Engineer: The target is proteasome assembly chaperone 3 from the Asgard group: MEEPTLNTSLEVDGQKYHITAVFLENAVSIFIYDETPRLGTLAISVPGTDIMQASTLYVTGSSDAHFVRMLGERFATRIRKLVLLSISLKEISNELVMKIMQKTEQLLFEEKNEK
The starting antibody Fv is: VH: QVQLQESGAELVRPGASVKLSCKASGYKFTAYAMNWVKQRPGQGLEWIGNIYPDDGKTNYNQKFKDKATLTVDKSSNTAYIQLSSPTSEDSAVYYCTRDSFALDYWGQGTTLTVSA VL: DIQLTQSPALMSASPGEKVTMTCSASSSVNYLYWYQQKPRSSPKPWIYLFSYLASGVPARFSGSGSGTSYSLTISSMEAEDAATYYCQQDYGNIITFGGGTKLELK

In silico complex, binder last:
Amino acid sequence: MEEPTLNTSLEVDGQKYHITAVFLENAVSIFIYDETPRLGTLAISVPGTDIMQASTLYVTGSSDAHFVRMLGERFATRIRKLVLLSISLKEISNELVMKIMQKTEQLLFEEKNEK
Amino acid sequence: QVQLQESGAELVRPGASVKLSCKASGYKFTAYAMNWVKQRPGQGLEWIGNIYPDDGKTNYNQKFKDKATLTVDKSSNTAYIQLSSPTSEDSAVYYCTRDSFALDYWGQGTTLTVSA
Amino acid sequence: DIQLTQSPALMSASPGEKVTMTCSASSSVNYLYWYQQKPRSSPKPWIYLFSYLASGVPARFSGSGSGTSYSLTISSMEAEDAATYYCQQDYGNIITFGGGTKLELK
């Protein structure tokens, strides 16, 4: 049986970041935060197909909304399910973005069947 | 440590079907779509299609839908592309590449030459 | 059906020069990537999602753009930057590459 909730963490410049994924039959919820667990900028995205681009049904307004919707749509298309993505970060750097993408990908696609 | 090892160069006659392989290692094969990209000598990159190894679902560039057939063997972590009725226009390097956020790891390429 | 047109097809730059190359889309794209390819080598991911540099890419590279117009910029040309650069987009599960810009050291 698959574990429905998976967690991982990463570190950039001494700061720890957390990623939690909850797998549902028809959706995946992903929470990314830098301190205590909290709801951040939220995007709800559906997968793209060969006839339809991925789209975001809802996104909260903030300075990182564009990034959150891009990431949510990309994950939704790869998972082929609806994705709820919440990102709560104080800062966004190139290194942090690339590590978040890598670690979230590993959690969703490689660690799903492992704790 | 991710590696995509492609089969060796092929020389075929026109019309003789050919099947190229790409063996993956260093990651969970079923977690990532495998893509195939064509590059003719001195030319740009052309996406052929992809395959999802977990369920075998494929997406093709419409240009290649009647030319290429993508398959996988999950037991050997190997992806395949079969080219039907090759012509000189099919002479190219064929890359396999793993789909992450980008096409992040690429095989070394297989050179296919279709003789006149 | 989205077409990507890269300009120029061929360009040269001396060490230290600023380099800018463009990728124009036939309609708006949501995600754009850049790849570097050197002769006899496979392409490498270079820039993710318009502007995020792949691991190991020097900070002199940057990506920008929106809608239908995108650029890759090198703030100060170095010899190892001579290569062919491709832009790539995906629309759903369909991937398209630009024709490439070959950058040569002058």
């Amino acid at each position: 049986m698959e574990e429905p909730t998976l967690n991982t963490s990463l570190e950039v410049d001494g700061q720890k970041y957390h990623i939690t994924a909850v797998f549902l039959e028809n959706a995946v919820s992903i929470f990314i935060y830098d301190e205590t667990p909290r709801l951040g900028t939220l995007a709800i995205s559906v997968p793209g197909t060969d006839i339809m681009q991925a789209s975001t049904l809802y996104v909260t307004g903030s300075s990182d909304a564009h990034f959150v919707r891009m990431l949510g749509e990309r994950f939704a298309t790869r998972i082929r399910k609806l994705v709820l993505l919440s990102i709560s970060l104080k800062e966004i750097s190139n290194e942090l973005v690339m590590k978040i993408m890598q670690k979230t990908e590993q959690l969703l696609f490689e660690e799903k069947n492992e704790k | 440590q991710v590696q995509l090892q492609e089969s060796g160069a092929e020389l075929v006659r026109p019309g003789a079907s050919v099947k190229l392989s790409c063996k993956a290692s260093g990651y969970k094969f079923t977690a990532y779509a495998m893509n195939w990209v064509k590059q003719r000598p001195g030319q740009g990159l052309e996406w052929i299609g992809n395959i999802y190894p977990d369920d075998g679902k494929t997406n093709y560039n419409q240009k290649f839908k009647d030319k290429a057939t993508l398959t996988v063997d999950k037991s050997s972590n190997t992806a395949y592309i079969q080219l039907s009725s090759p012509t000189s226009e099919d002479s190219a390097v064929y890359y396999c590449t793993r789909d992450s956020f980008a096409l992040d790891y690429w095989g070394q390429g297989t050179t296919l030459t279709v003789s006149a | 059906d989205i077409q990507l047109t890269q300009s120029p097809a061929l360009m040269s730059a001396s060490p230290g020069e600023k380099v800018t190359m463009t990728c124009s889309a036939s309609s708006s794209v949501n995600y754009l990537y850049w790849y570097q390819q050197k002769p006899r080598s496979s392409p490498k991911p270079w820039i993710y999602l318009f502007s995020y540099l792949a691991s190991g890419v020097p900070a002199r590279f940057s990506g920008s753009g929106s809608g239908t117009s995108y650029s890759l910029t090198i703030s100060s040309m170095e010899a190892e930057d001579a290569a062919t650069y491709y832009c790539q987009q995906d629309y759903g599960n369909i991937i398209t590459f630009g024709g490439g810009t070959k950058l040569e050291l002058k």
Where do they meet?

Analyst: Mostly on target helices, where F67, M70, M98 and M101 offer a hydrophobic surface beside the charged E73, R74, R78 and E105. Target loops add Q53 and R80. HC and LC mark the antibody's heavy and light chains, each numbered sequentially. Every structure and binding effect here is computed, not measured.

Engineer: I'm tempted to drop LC Y48G. Would I miss a better binder?

Analyst: No, predicted binding falls sharply. This framework tyrosine rests against target M98 and M101. Glycine removes the ring, probably uncovering those methionines, and the mutant has no reliable pose.

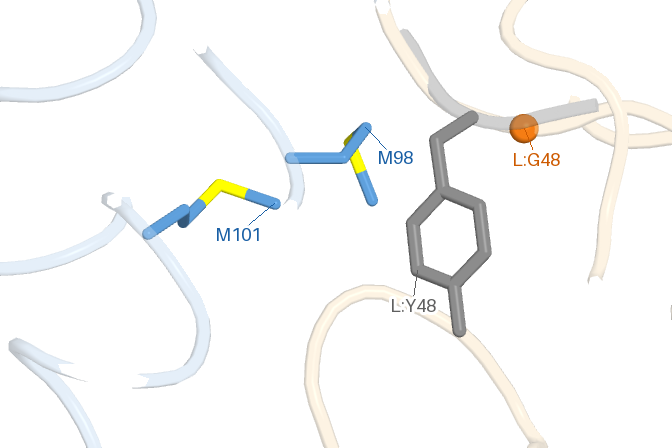
LC Y48G near target M98 and M101, with the old side chain gray, the new orange and the target blue. Dashes in these pictures mark polar contacts in a single prediction; the description keeps to bonds found in a majority of the models.

Engineer: Does HC S100A make it bind better?

Analyst: No, it's predicted to bind far worse. This CDR-H3 serine hydrogen-bonds to target E105 and, through its backbone, R74. Alanine's placement is uncertain, but the missing hydroxyl is the likely cost.

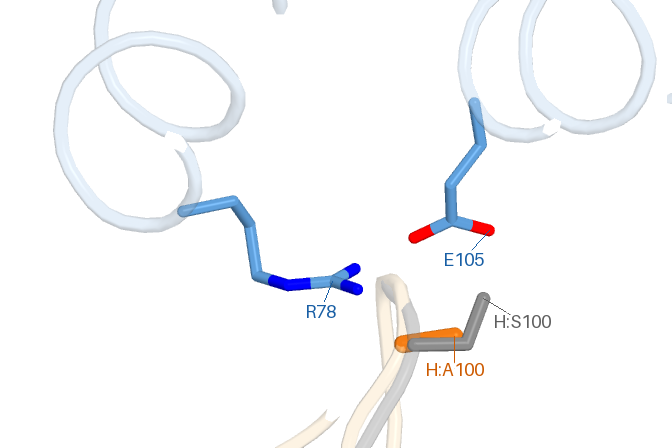
HC S100A beside target R78 and E105.

Engineer: Is HC Y27L with LC Y31F, Y48H and Y52W predicted to be the better binder?

Analyst: No, predicted much worse, with no dependable pose. LC Y31F loses the hydroxyl that bonds to target E73, while the other LC swaps alter rings lying against target F67, V97, M98 and M101. HC Y27 only grazes the target. No single swap can be blamed.

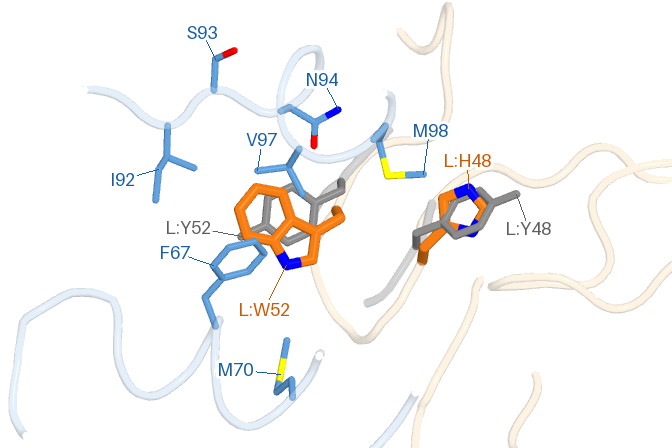
LC Y52W and Y48H near target F67, M70, V97 and M98.

Engineer: Would HC K28R, K57R and S100D with LC Y91Q be stronger or weaker?

Analyst: Much weaker in the prediction, and it can't be placed reliably. Aspartate at HC 100 may repel target E105, the serine's partner. The mutant also removes LC Y91's ring from target Q53 and changes lysines near target E110 and R80, so the cause is unresolved.

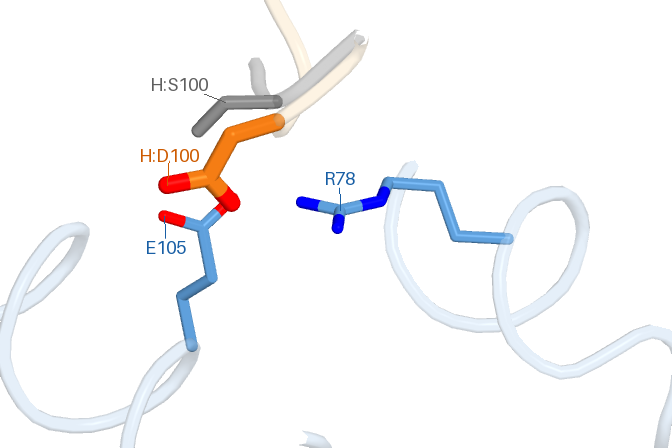
HC S100D laid onto the earlier pose, beside target R78 and E105.

Engineer: Is binding impaired by LC S51K?

Analyst: No, it's predicted to be preserved. Serine and lysine both just brush target N94 from CDR-L2, so little seems at stake. The starting design remains the current lead.

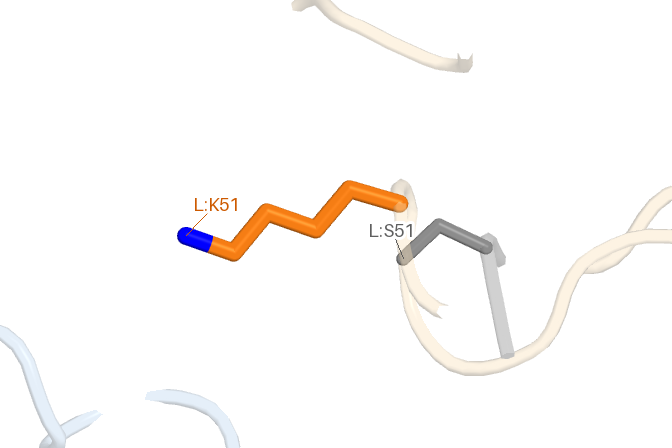
LC S51K, with no target residue close enough to draw.

Engineer: Is HC Y32D with LC S51G, D90Y and Y91K bad news?

Analyst: Yes, modelled binding suffers badly, and no clear pose emerges. HC Y32 lies against target R78, E105 and E110, where aspartate could repel the glutamates. LC D90Y also removes the charge that pairs with target R74. Either might matter, as might the accompanying swaps.

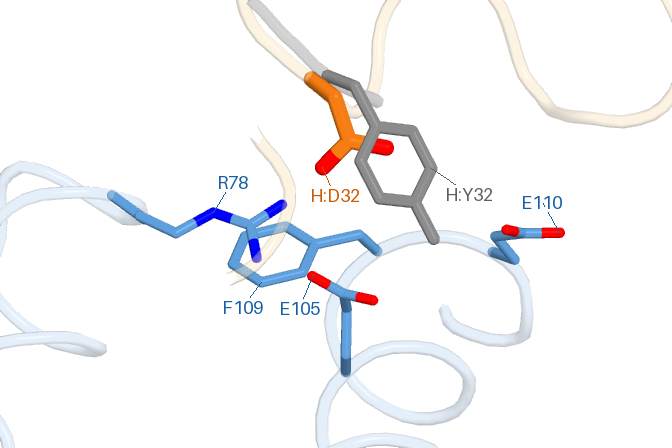
HC Y32D laid onto the earlier pose, near target R78, E105, F109 and E110.

Engineer: Would skipping HC D55S mean missing a better binder?

Analyst: No, expected binding drops steeply. This CDR-H2 aspartate forms a salt bridge with target R80. Neutral serine can't replace that charge, which may be why the pose becomes uncertain.

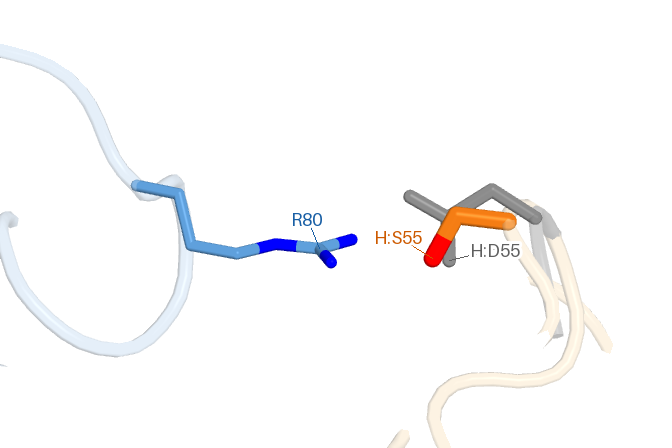
HC D55S laid onto the earlier pose, beside target R80.

Engineer: Does HC D54N improve binding?

Analyst: No, it's computed to be far worse, without a trustworthy pose. HC D54 also pairs with target R80. Asparagine keeps roughly the same shape, suggesting that the charge is what counts.

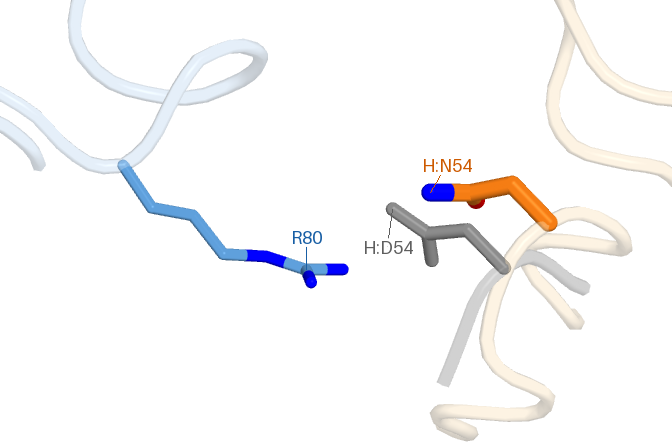
HC D54N beside target R80.

Engineer: Is HC K28D and Y32R with LC Y31F and L53I predicted to be better?

Analyst: No, predicted far worse, with the pose unresolved. HC K28D puts an acid near target E110, HC Y32R puts a base near target R78, and LC Y31F can't bond to target E73. All are plausible costs. LC L53 bonds to target N94 through its backbone, which isoleucine could in principle retain.

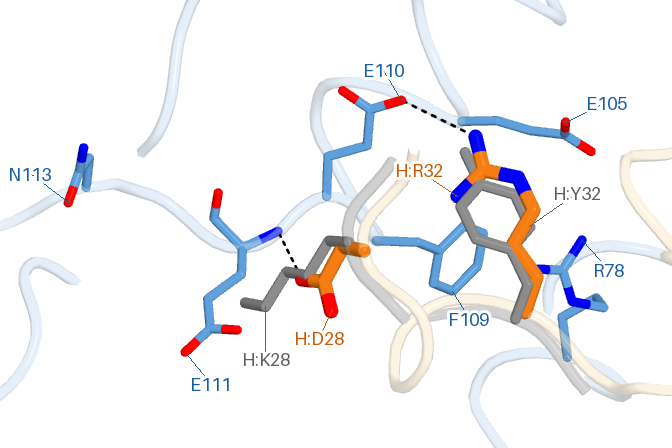
HC Y32R and K28D near target R78, E105, F109 and E110.

Engineer: Would LC G92K be a stronger or weaker candidate?

Analyst: Stronger, the prediction says. The CDR-L3 glycine hardly reaches the target loop, whereas lysine lies along D50, I51 and M52 and makes a backbone hydrogen bond to Q53. The added surface probably helps, perhaps along with positive charge near D50.

Elsewhere, HC Y32 gains a bond to target E105, HC S100's backbone switches from target R74 to R78, and HC D99 loses its salt bridge to R74. This mutant becomes the current lead.

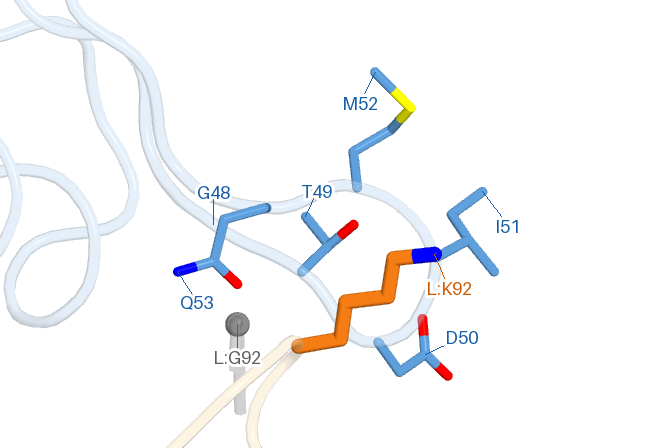
LC G92K beside target residues G48 to Q53.

Engineer: Does LC Y33G impair binding?

Analyst: No, predicted binding holds about level. This CDR-L1 tyrosine only skims target R74, and glycine makes no steady contact. The pose shifts, losing hydrogen bonds to target E73, R78 and E105 while gaining others to Q102 and F109, which may compensate. The swap isn't kept.

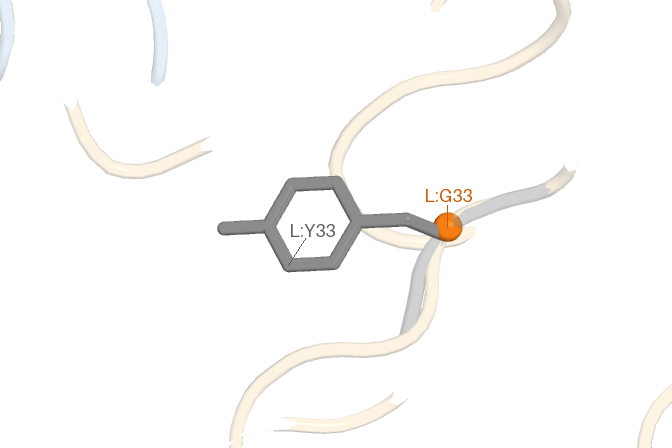
LC Y33G, with the old binder laid onto the new pose and no target residue close enough to draw.

Engineer: Is HC A31P and F101Y with LC Y48A and K92Y bad news?

Analyst: Yes, computed binding suffers greatly, leaving no credible pose. The mutant replaces the lysine along the target loop and again strips the LC ring from target M98 and M101. It also alters HC residues touching target F109, R74 and F75, so the effects can't be separated.

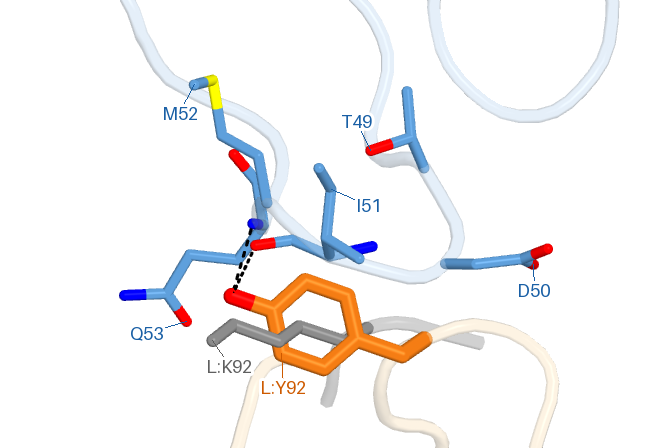
LC K92Y beside target residues T49 to Q53.

Engineer: Would I lose a better binder by dropping LC N93Y?

Analyst: No, predicted binding declines sharply. The CDR-L3 asparagine touches target T49. Tyrosine keeps that contact, reaches T77 and bonds to G48's backbone. HC D99 and S100 regain their links to target R74, while HC Y32 loses its bond to E105. These contacts don't explain so large a fall.

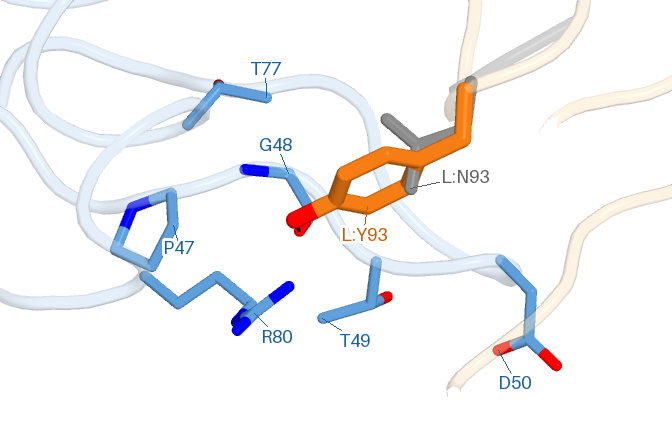
LC N93Y near target G48, T49, T77 and R80.

Engineer: Do HC A31G, A33P and F101M with LC N30Q make it bind better?

Analyst: Yes, modelled binding goes up. In CDR-H1, HC A31G trades contact with target F109 for a backbone bond to R78. HC P33 also meets that arginine, where alanine has no steady contact, and HC D99's backbone bonds to it too. Methionine at HC 101 keeps phenylalanine's contacts with target R74, F75 and M101 and adds E105.

LC N30 only grazes the target, but the longer glutamine bonds to Q53, E73 and A54's backbone. Better reach and fit may both contribute, though no swap is isolated. All are carried into the current lead.

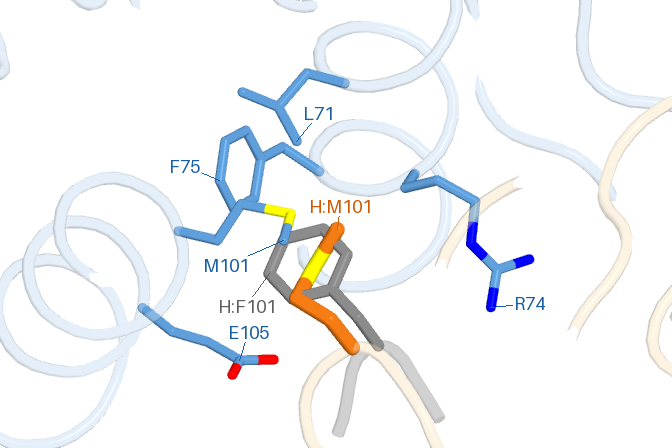
HC F101M among target L71, R74, F75, M101 and E105.

Engineer: Is LC L49F predicted to be the better binder?

Analyst: No, predicted worse. The CDR-L2 leucine touches target M70, and phenylalanine adds L71 and M101. However, LC Y31 loses its bond to target E73 and LC Y33 its bond to R74, even as CDR-H3 regains links to that arginine. The larger ring may displace its neighbours.

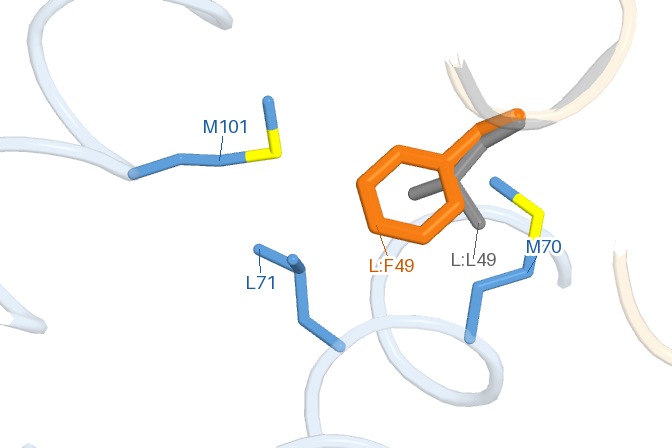
LC L49F near target M70, L71 and M101.

Engineer: Which design comes out best overall?

Analyst: The one carrying HC A31G, A33P and F101M with LC N30Q and G92K. It has a confidently modelled interface and is predicted to bind far better than the start: VH: QVQLQESGAELVRPGASVKLSCKASGYKFTGYPMNWVKQRPGQGLEWIGNIYPDDGKTNYNQKFKDKATLTVDKSSNTAYIQLSSPTSEDSAVYYCTRDSMALDYWGQGTTLTVSA VL: DIQLTQSPALMSASPGEKVTMTCSASSSVQYLYWYQQKPRSSPKPWIYLFSYLASGVPARFSGSGSGTSYSLTISSMEAEDAATYYCQQDYKNIITFGGGTKLELK

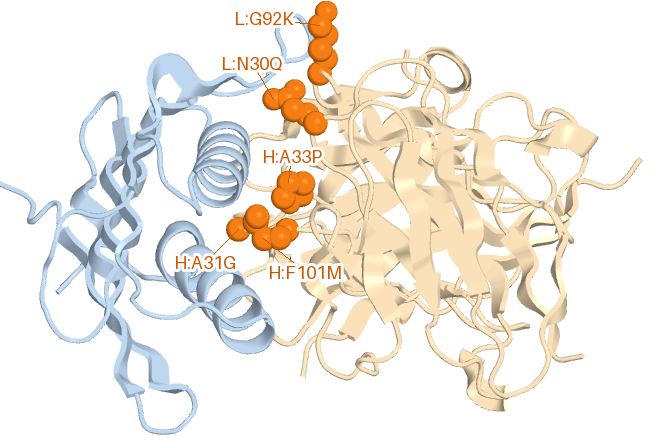
The final complex, with the target pale blue, the binder pale orange and changed side chains as orange spheres.

Engineer: So what does this target want from a binder?

Analyst: The predictions favor hydrophobic cover for its methionines, with tyrosine at LC 48 and leucine rather than phenylalanine at LC 49. They favor a small hydroxyl at HC 100 for target E105, and acids at HC 54 and 55 near target R80, although only HC D55 keeps its salt bridge in the final model. LC Y31 and D90 remain partners for target E73 and R74, but neither is tested alone.

Predicted gains come from lysine at LC 92 along the target loop and, as a group, glutamine at LC 30, glycine and proline at HC 31 and 33, and methionine at HC 101. Avoid neutralizing the CDR-H2 acids, removing the LC 48 ring or HC 100 hydroxyl, or adding rings at LC 49 and 93, where extra contact comes with weaker predicted binding.